Substitutions in a nanobody modelled against a DUF1488 protein

Target, a DUF1488 domain-containing protein from Nitrosomonadales: MNHHRVKRNEFRLGDGAAVSIEYWTDPKTVCVAAFGTDGHQISLAVYQASVDSADAFNPQIQEALIDSLANALEYDLINHPEIHVRKR

Starting nanobody (VHH): QVQLVESGGGLVQTGGSLRLSCAASGRSISTYNMGWFRQAPGKEREFVSSIKANGIITFYANSVKGRFTISRDNAKNTVYLQMNSLKAEDTAVYYCAAQVNPDIPLLLESLADYWGQGTQVTVSS

In silico complex, binder last:
Amino acid sequence: MNHHRVKRNEFRLGDGAAVSIEYWTDPKTVCVAAFGTDGHQISLAVYQASVDSADAFNPQIQEALIDSLANALEYDLINHPEIHVRKR
Amino acid sequence: QVQLVESGGGLVQTGGSLRLSCAASGRSISTYNMGWFRQAPGKEREFVSSIKANGIITFYANSVKGRFTISRDNAKNTVYLQMNSLKAEDTAVYYCAAQVNPDIPLLLESLADYWGQGTQVTVSS
């Protein structure tokens, strides 16, 4: 399902492929994935974190989760590309 | 040394739900990343979902995102997969997997150190 994805970061992989790290939120979750210039998901997985109901509308907690997941995905794509994709 | 035993598989109609359980014994799984993989007949085993040791960060294959939910209960040494809105293409043997190294997300079967024997899920239309 495509929500209103927000670009968080851009970089190039070791093979030169341009990658956009994008996030979106559901009522109780923060989701992050990586996309190519054609708009297709290139990360094998969607990275997700759940938000407690008490914290669901706390922008500081939401932003921290977005940062944590986006940084983790970027790190994994750069340092462990074999775990994500054979898509080309 | 850890032993993993899956349960909760069965026959269900399209649109139905199942909850898989993976009971671990021999050691605590509290420091392990845990995951679910599945294999349909004639296909390679594929990643479904995994959860980090901290229980907060989860990963989902695009094909199951929004329908499946992974969770863990370290007090019961058990991992769950709640499967909702089941489709015929979800028919497979589902395997529980454990990864000792918590630093790399469990997204590939080659990263798993321990495996269960699997439980059959069949979704009829």

The site combined target strand residues (Cys31 and Ala45 to Ser50), helical residues (Ser68, Leu69, Ala72, Asp76, Ile83 and His84) and loop residues (Gln41, Leu44, Arg86 and Lys87). Numbering was sequential along each chain, not by an antibody scheme. All structures and effects on binding were computed, and none was measured. Each variant was compared with the parent sequence, the best design up to that point. The starting nanobody had no reliable modelled pose on the target.

The first variant, Phe59→Glu, put a charge in place of a CDR2 aromatic ring with no assignable contacts. It was predicted to impair binding and was discarded. The pose remained uncertain, leaving no structural explanation.

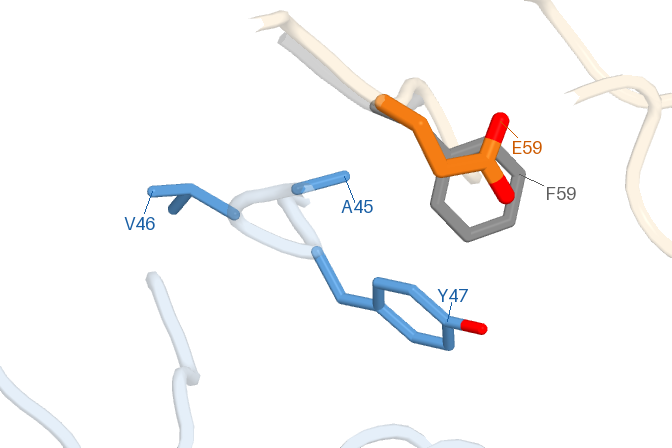
Phe59→Glu near target Ala45, Val46 and Tyr47, with the old side chain gray, the new one orange and target residues blue. Throughout, dashed lines are the polar contacts of just the one model drawn; the text counts only contacts that most of the models share.

Leu108→Phe enlarged a CDR3 side chain whose partners were likewise unknown. Predicted binding was reduced, and leucine stayed. No dependable pose emerged to show why.

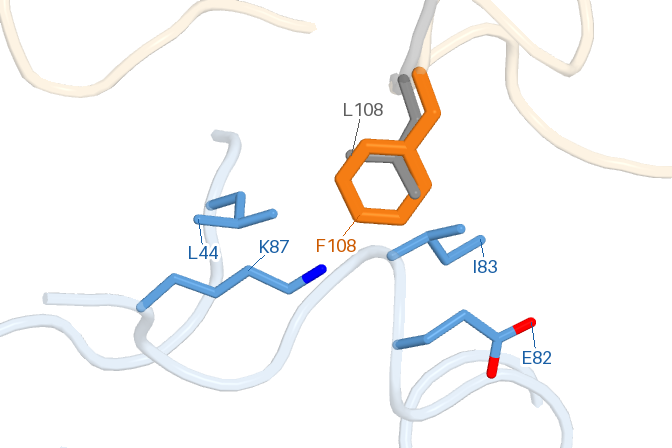
Leu108→Phe with target Leu44, Glu82, Ile83 and Lys87.

In CDR2, Ile57→Ser exchanged a branched hydrocarbon, with no established contacts, for a small polar group. This was predicted to diminish binding and was dropped. Lost hydrophobic surface may have mattered, but the placement was too uncertain to tell.

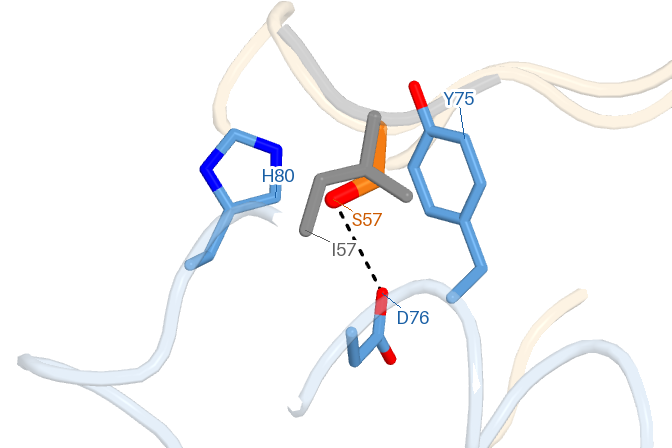
Ile57→Ser with target Tyr75, Asp76 and His80, the old binder laid onto the new pose.

Leu107→Ser made a similar exchange in CDR3, again without known partners. The substitution was predicted to impair binding, so the parent sequence stood. Serine offers little nonpolar surface, although no credible pose supported that explanation.

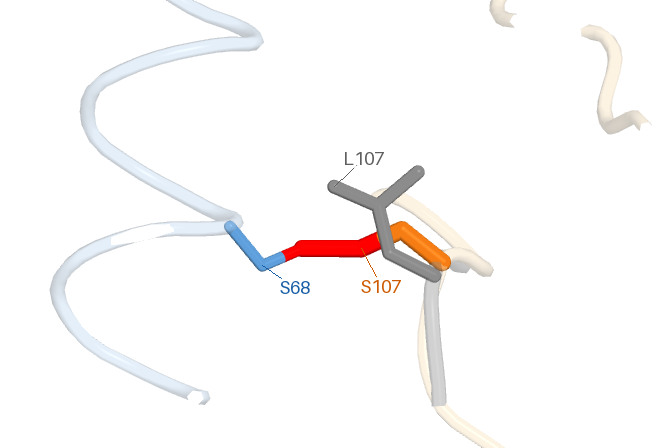
Leu107→Ser near target Ser68, the old binder laid onto the new pose.

Thr58→Leu + Ile104→Thr altered CDR2 and CDR3 together, at residues with no defined contacts. Predicted binding was essentially unchanged. The nanobody still lacked a settled position, and neither substitution was kept.

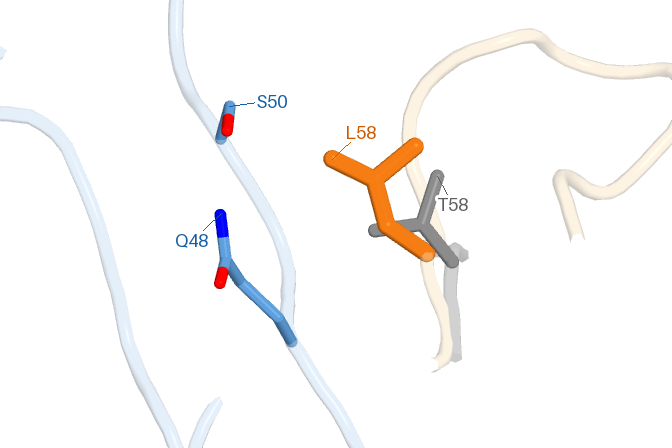
Thr58→Leu with target Gln48 and Ser50.

Thr58→Gln + Leu106→Pro changed the same two loops, where neither original residue had an identifiable partner. The pair was predicted to improve binding greatly and became the parent sequence. A well-defined pose appeared, in which Gln58 hydrogen-bonded backbone to backbone with target Gln48, and through its side chain with target Gln48 and Ser50. Pro106 made no persistent contact. The long amide may have anchored CDR2 along the target strand while proline stiffened CDR3, but their contributions could not be separated.

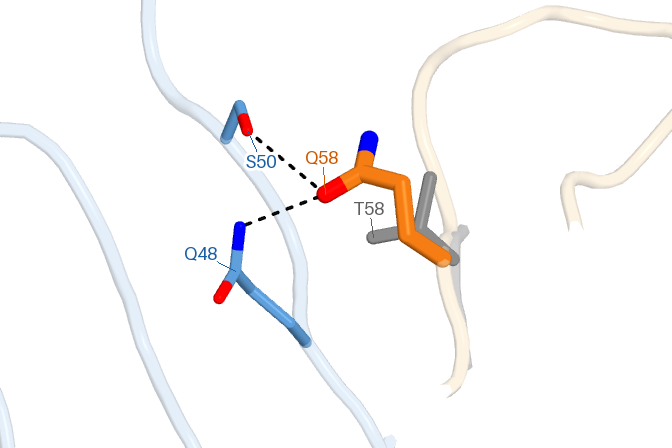
Thr58→Gln with target Gln48 and Ser50.

Lys52→Asn replaced a CDR2 residue that made no lasting contact with the target. Predicted binding was about the same, and lysine was retained. Asparagine also found no partner, consistent with a position outside the interface, although the backbone hydrogen bond from binder Ile56 to target Ser50 disappeared.

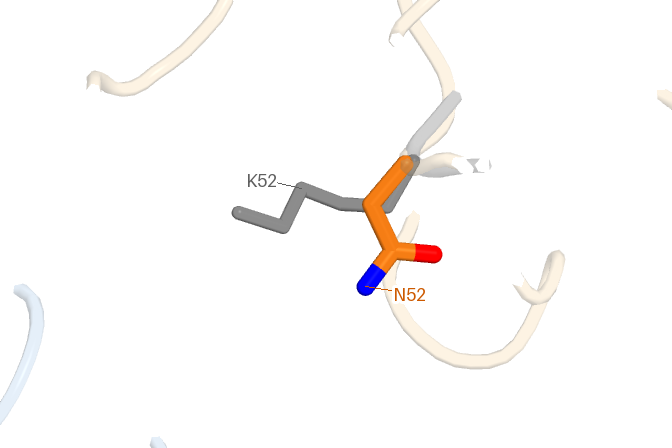
Lys52→Asn, with no target residue close enough to be drawn.

Leu107→Tyr altered a side chain that now lay against target Ala45, Tyr47 and Ile83. No clear change in binding was predicted, and leucine remained. Tyrosine kept those partners, reached target Leu44 and hydrogen-bonded to target Tyr47, while binder Phe47 lost its contact with target Leu44. The gains and the loss may have cancelled.

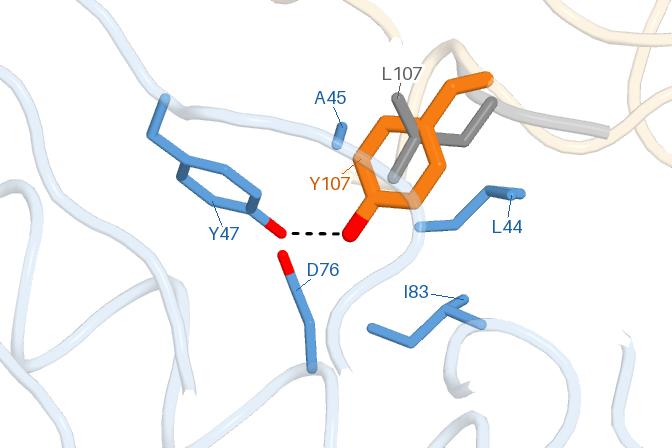
Leu107→Tyr with target Leu44, Ala45, Tyr47, Asp76 and Ile83.

Pro105→Ser removed a CDR3 ring that rested on target Asp76 and His80. It was predicted to boost binding and was carried forward. Serine hydrogen-bonded to target Asp76, plausibly suiting the carboxylate better than proline, which cannot donate such a bond. Nearby, binder Pro106 settled against target Tyr47 and Ile83, binder Ser110 hydrogen-bonded to target Glu82, and binder Leu107 left target Ala45 and Tyr47.

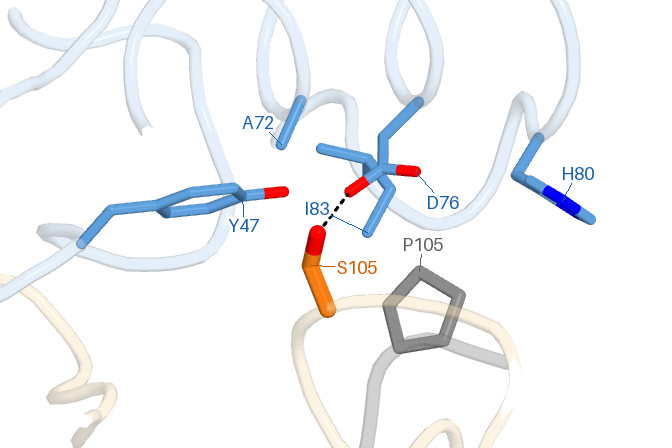
Pro105→Ser with target Tyr47, Ala72, Asp76, His80 and Ile83.

Ser110→Asp placed an acid at the CDR3 position that had just acquired the hydrogen bond to target Glu82. Predicted binding was improved, and the variant became the parent sequence. Asp110 itself had no stable contact. However, binder Glu44 formed a salt bridge with target Lys87, binder Asn62 made a backbone hydrogen bond with target Leu44, and binder Pro106 moved from target Ile83 to His84. Binder Phe47 and Ile57 lost packing against target Ala45 and Leu69, respectively. The benefit was probably indirect, through a shift that engaged the nanobody framework.

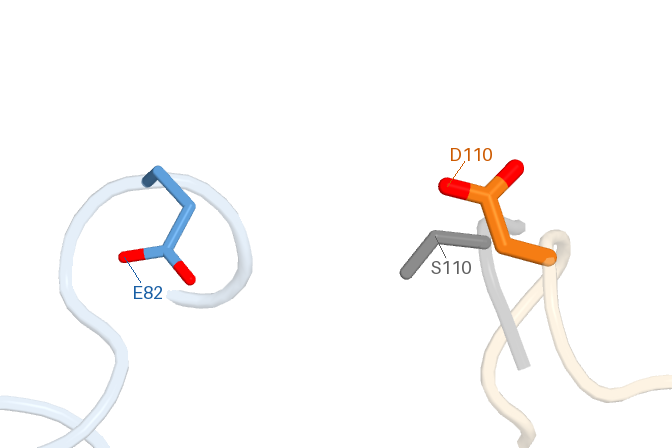
Ser110→Asp with target Glu82.

Ser105→Phe substituted a large ring for the hydroxyl bonded to target Asp76. Predicted binding was sharply reduced, and serine stayed. The model no longer placed the nanobody reliably. Phenylalanine cannot donate a side-chain hydrogen bond and, being much larger than serine or proline, probably crowded the target helix.

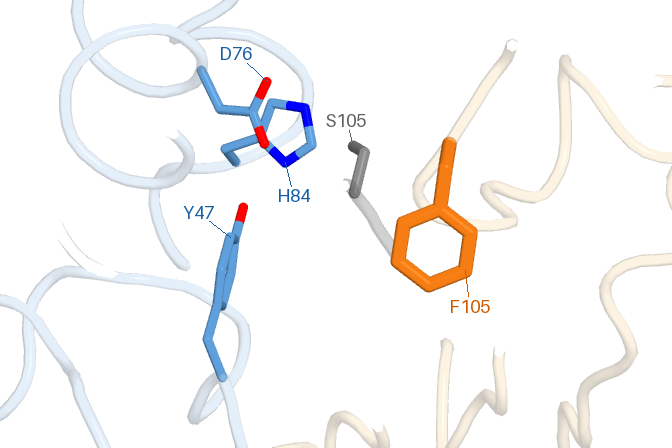
Ser105→Phe with target Tyr47, Asp76 and His84, the variant laid onto the earlier design's pose.

Gln58→Thr + Asp103→Thr changed the residue bonded to target Gln48 and Ser50, along with a CDR3 residue that had no regular partner. Together they were predicted to impair binding severely and were rejected. Thr58 kept only the backbone bond, and Thr103 grazed target His80. Despite some new packing, the binder lost the Glu44 salt bridge, the Asn62 backbone bond and the contact of Ile104 with target Ala72. Threonine at 58 may have been too short, although the second substitution could also have contributed.

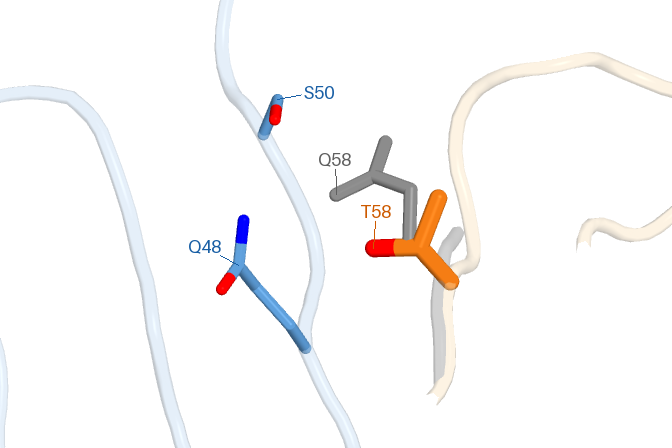
Gln58→Thr with target Gln48 and Ser50.

Gln58→Arg changed that same partner of target Gln48 and Ser50 on its own. It was predicted to diminish binding greatly and was not adopted. No trustworthy pose remained. Arginine is longer and positively charged, and its side chain cannot accept hydrogen bonds, so it probably fitted poorly where the neutral amide had sat.

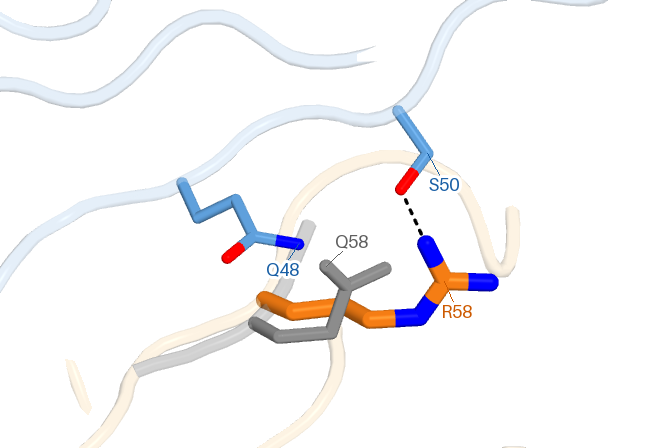
Gln58→Arg with target Gln48 and Ser50.

Phe59→Tyr added a hydroxyl to the ring lying against target Tyr47. Predicted binding was strongly reduced, so phenylalanine was kept. Tyrosine preserved that contact, and binder Phe47 and Ile57 gained packing, but binder Asn62 lost its backbone bond to target Leu44. The hydroxyl may have been hard to accommodate, though the contacts did not fully explain so large an effect.

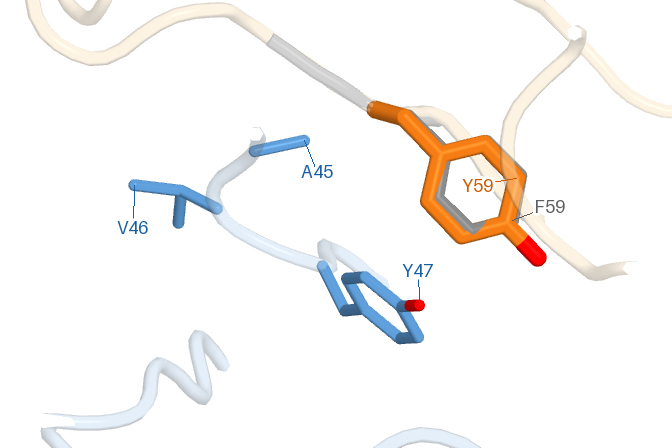
Phe59→Tyr with target Ala45, Val46 and Tyr47.

Gln58→Glu + Phe59→Val altered both neighbours, the first bonded to target Gln48 and Ser50 and the second resting on target Tyr47. The combination was predicted to impair binding substantially and was discarded. Glu58 held target Gln48 but not Ser50, while Val59 still touched target Tyr47. A few contacts formed elsewhere, but the binder's Glu44 salt bridge and Ile56 backbone bond were lost. Either the missing amide donor or the smaller nonpolar surface could have been responsible.

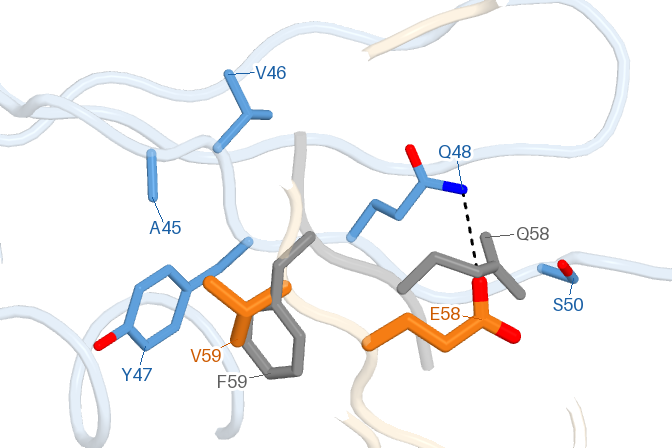
Gln58→Glu + Phe59→Val with target Ala45, Val46, Tyr47, Gln48 and Ser50.

Ile56→Tyr + Pro106→Ser replaced a CDR2 residue whose backbone bonded to target Ser50 and the proline nestled against target Tyr47 and His84. Predicted binding was reduced, and the parent sequence stood. Tyr56 maintained the backbone bond, whereas Ser106 touched only target Tyr47. Binder Ile57 and Leu107 gained packing, but Ile104 parted from target Ala72. Losing the proline ring was a plausible cause, though an effect of tyrosine could not be excluded.

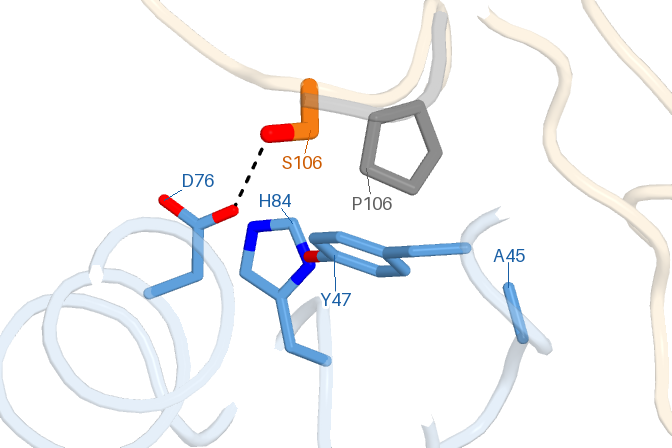
Pro106→Ser with target Ala45, Tyr47, Asp76 and His84.

Leu108→Phe was revisited in the current parent sequence, where leucine only brushed target Ile83 and His84. This time it was predicted to diminish binding markedly, and it was again dropped. The ring pressed against target His80 and Ile83, but the Glu44 salt bridge and the contact of binder Pro106 with target His84 vanished. The extra bulk may have pushed the nanobody away from more useful interactions.

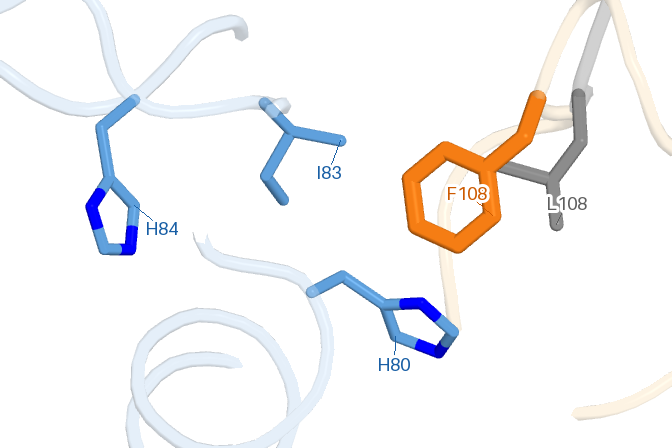
Leu108→Phe with target His80, Ile83 and His84.

Pro106→Gly removed the ring contacting target Tyr47 and His84, with no accompanying substitution. A large reduction in binding was predicted, and proline stayed. Glycine made no sustained contact, and binder Ile104 again left target Ala72, as in the variant with serine at 106. This suggested that proline both supplied packing and held CDR3 in shape.

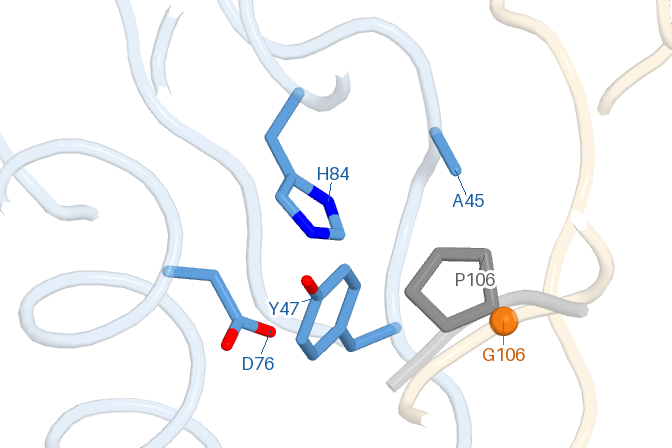
Pro106→Gly with target Ala45, Tyr47, Asp76 and His84.

Ile57→Pro changed a residue in only light contact with target Gln48, Ala49 and Leu69. It was predicted to impair binding greatly and was rejected. Proline lay against target Leu69, and binder Phe47 and Leu108 gained packing, but binder Ile56 and Asn62 lost their backbone bonds to target Ser50 and Leu44. Proline's constrained backbone probably disturbed the pairing with the target strand.

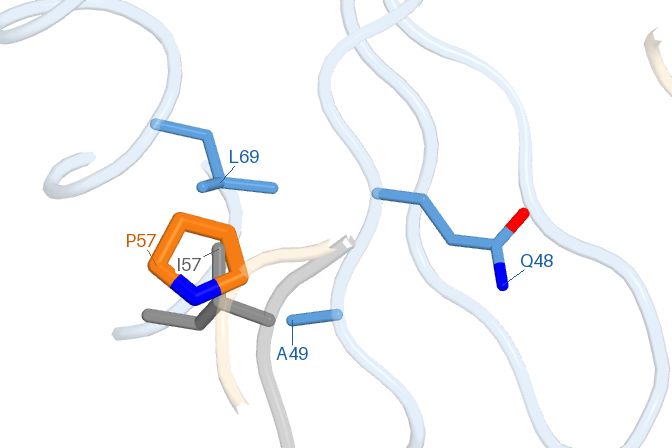
Ile57→Pro with target Gln48, Ala49 and Leu69.

The best design overall carried Thr58→Gln + Pro105→Ser + Leu106→Pro + Ser110→Asp. Its modelled interface was well defined, and its predicted binding was greatly improved over the start.

Final sequence: QVQLVESGGGLVQTGGSLRLSCAASGRSISTYNMGWFRQAPGKEREFVSSIKANGIIQFYANSVKGRFTISRDNAKNTVYLQMNSLKAEDTAVYYCAAQVNPDISPLLEDLADYWGQGTQVTVSS

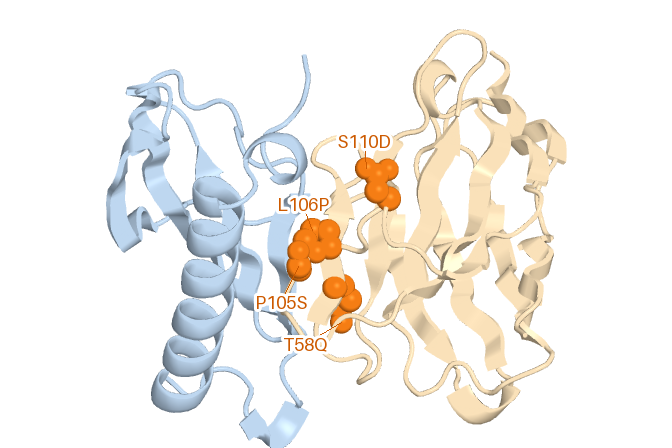
The whole final complex, with the target pale blue, the binder pale orange and side chains that differ from the start as orange spheres.

The predictions favored a binder that ran alongside the target's exposed strand, with backbone hydrogen bonds from binder Ile56, Gln58, Tyr60 and Asn62 to target Ser50, Gln48, Val46 and Leu44, respectively. Side-chain preferences here were a neutral amide at 58, reaching target Gln48 and Ser50, and an unsubstituted phenyl ring at 59 against target Tyr47. The framework added support: binder Glu44 paired with target Lys87, binder Phe47 lay on target Leu44, binder Asn62 touched target Gln41, and binder Lys65 met target Val46 and Gln48. These framework residues were never varied.

In CDR3, the predictions favored a small hydrogen-bond donor at 105 for target Asp76, proline at 106 against target Tyr47 and His84, and aspartate over serine at 110, apparently for an indirect reason. Binder Ile104 provided nonpolar contact with target Ala72, while positions 52 and 107 tolerated asparagine and tyrosine. The predictions disfavored phenylalanine at 105 or 108, glycine at 106, proline at 57, arginine at 58 and tyrosine at 59, as well as serine at 57 or 107 and glutamate at 59 in the starting sequence. Extra packing did not raise predicted binding when it came at the expense of the strand pairing or the salt bridge.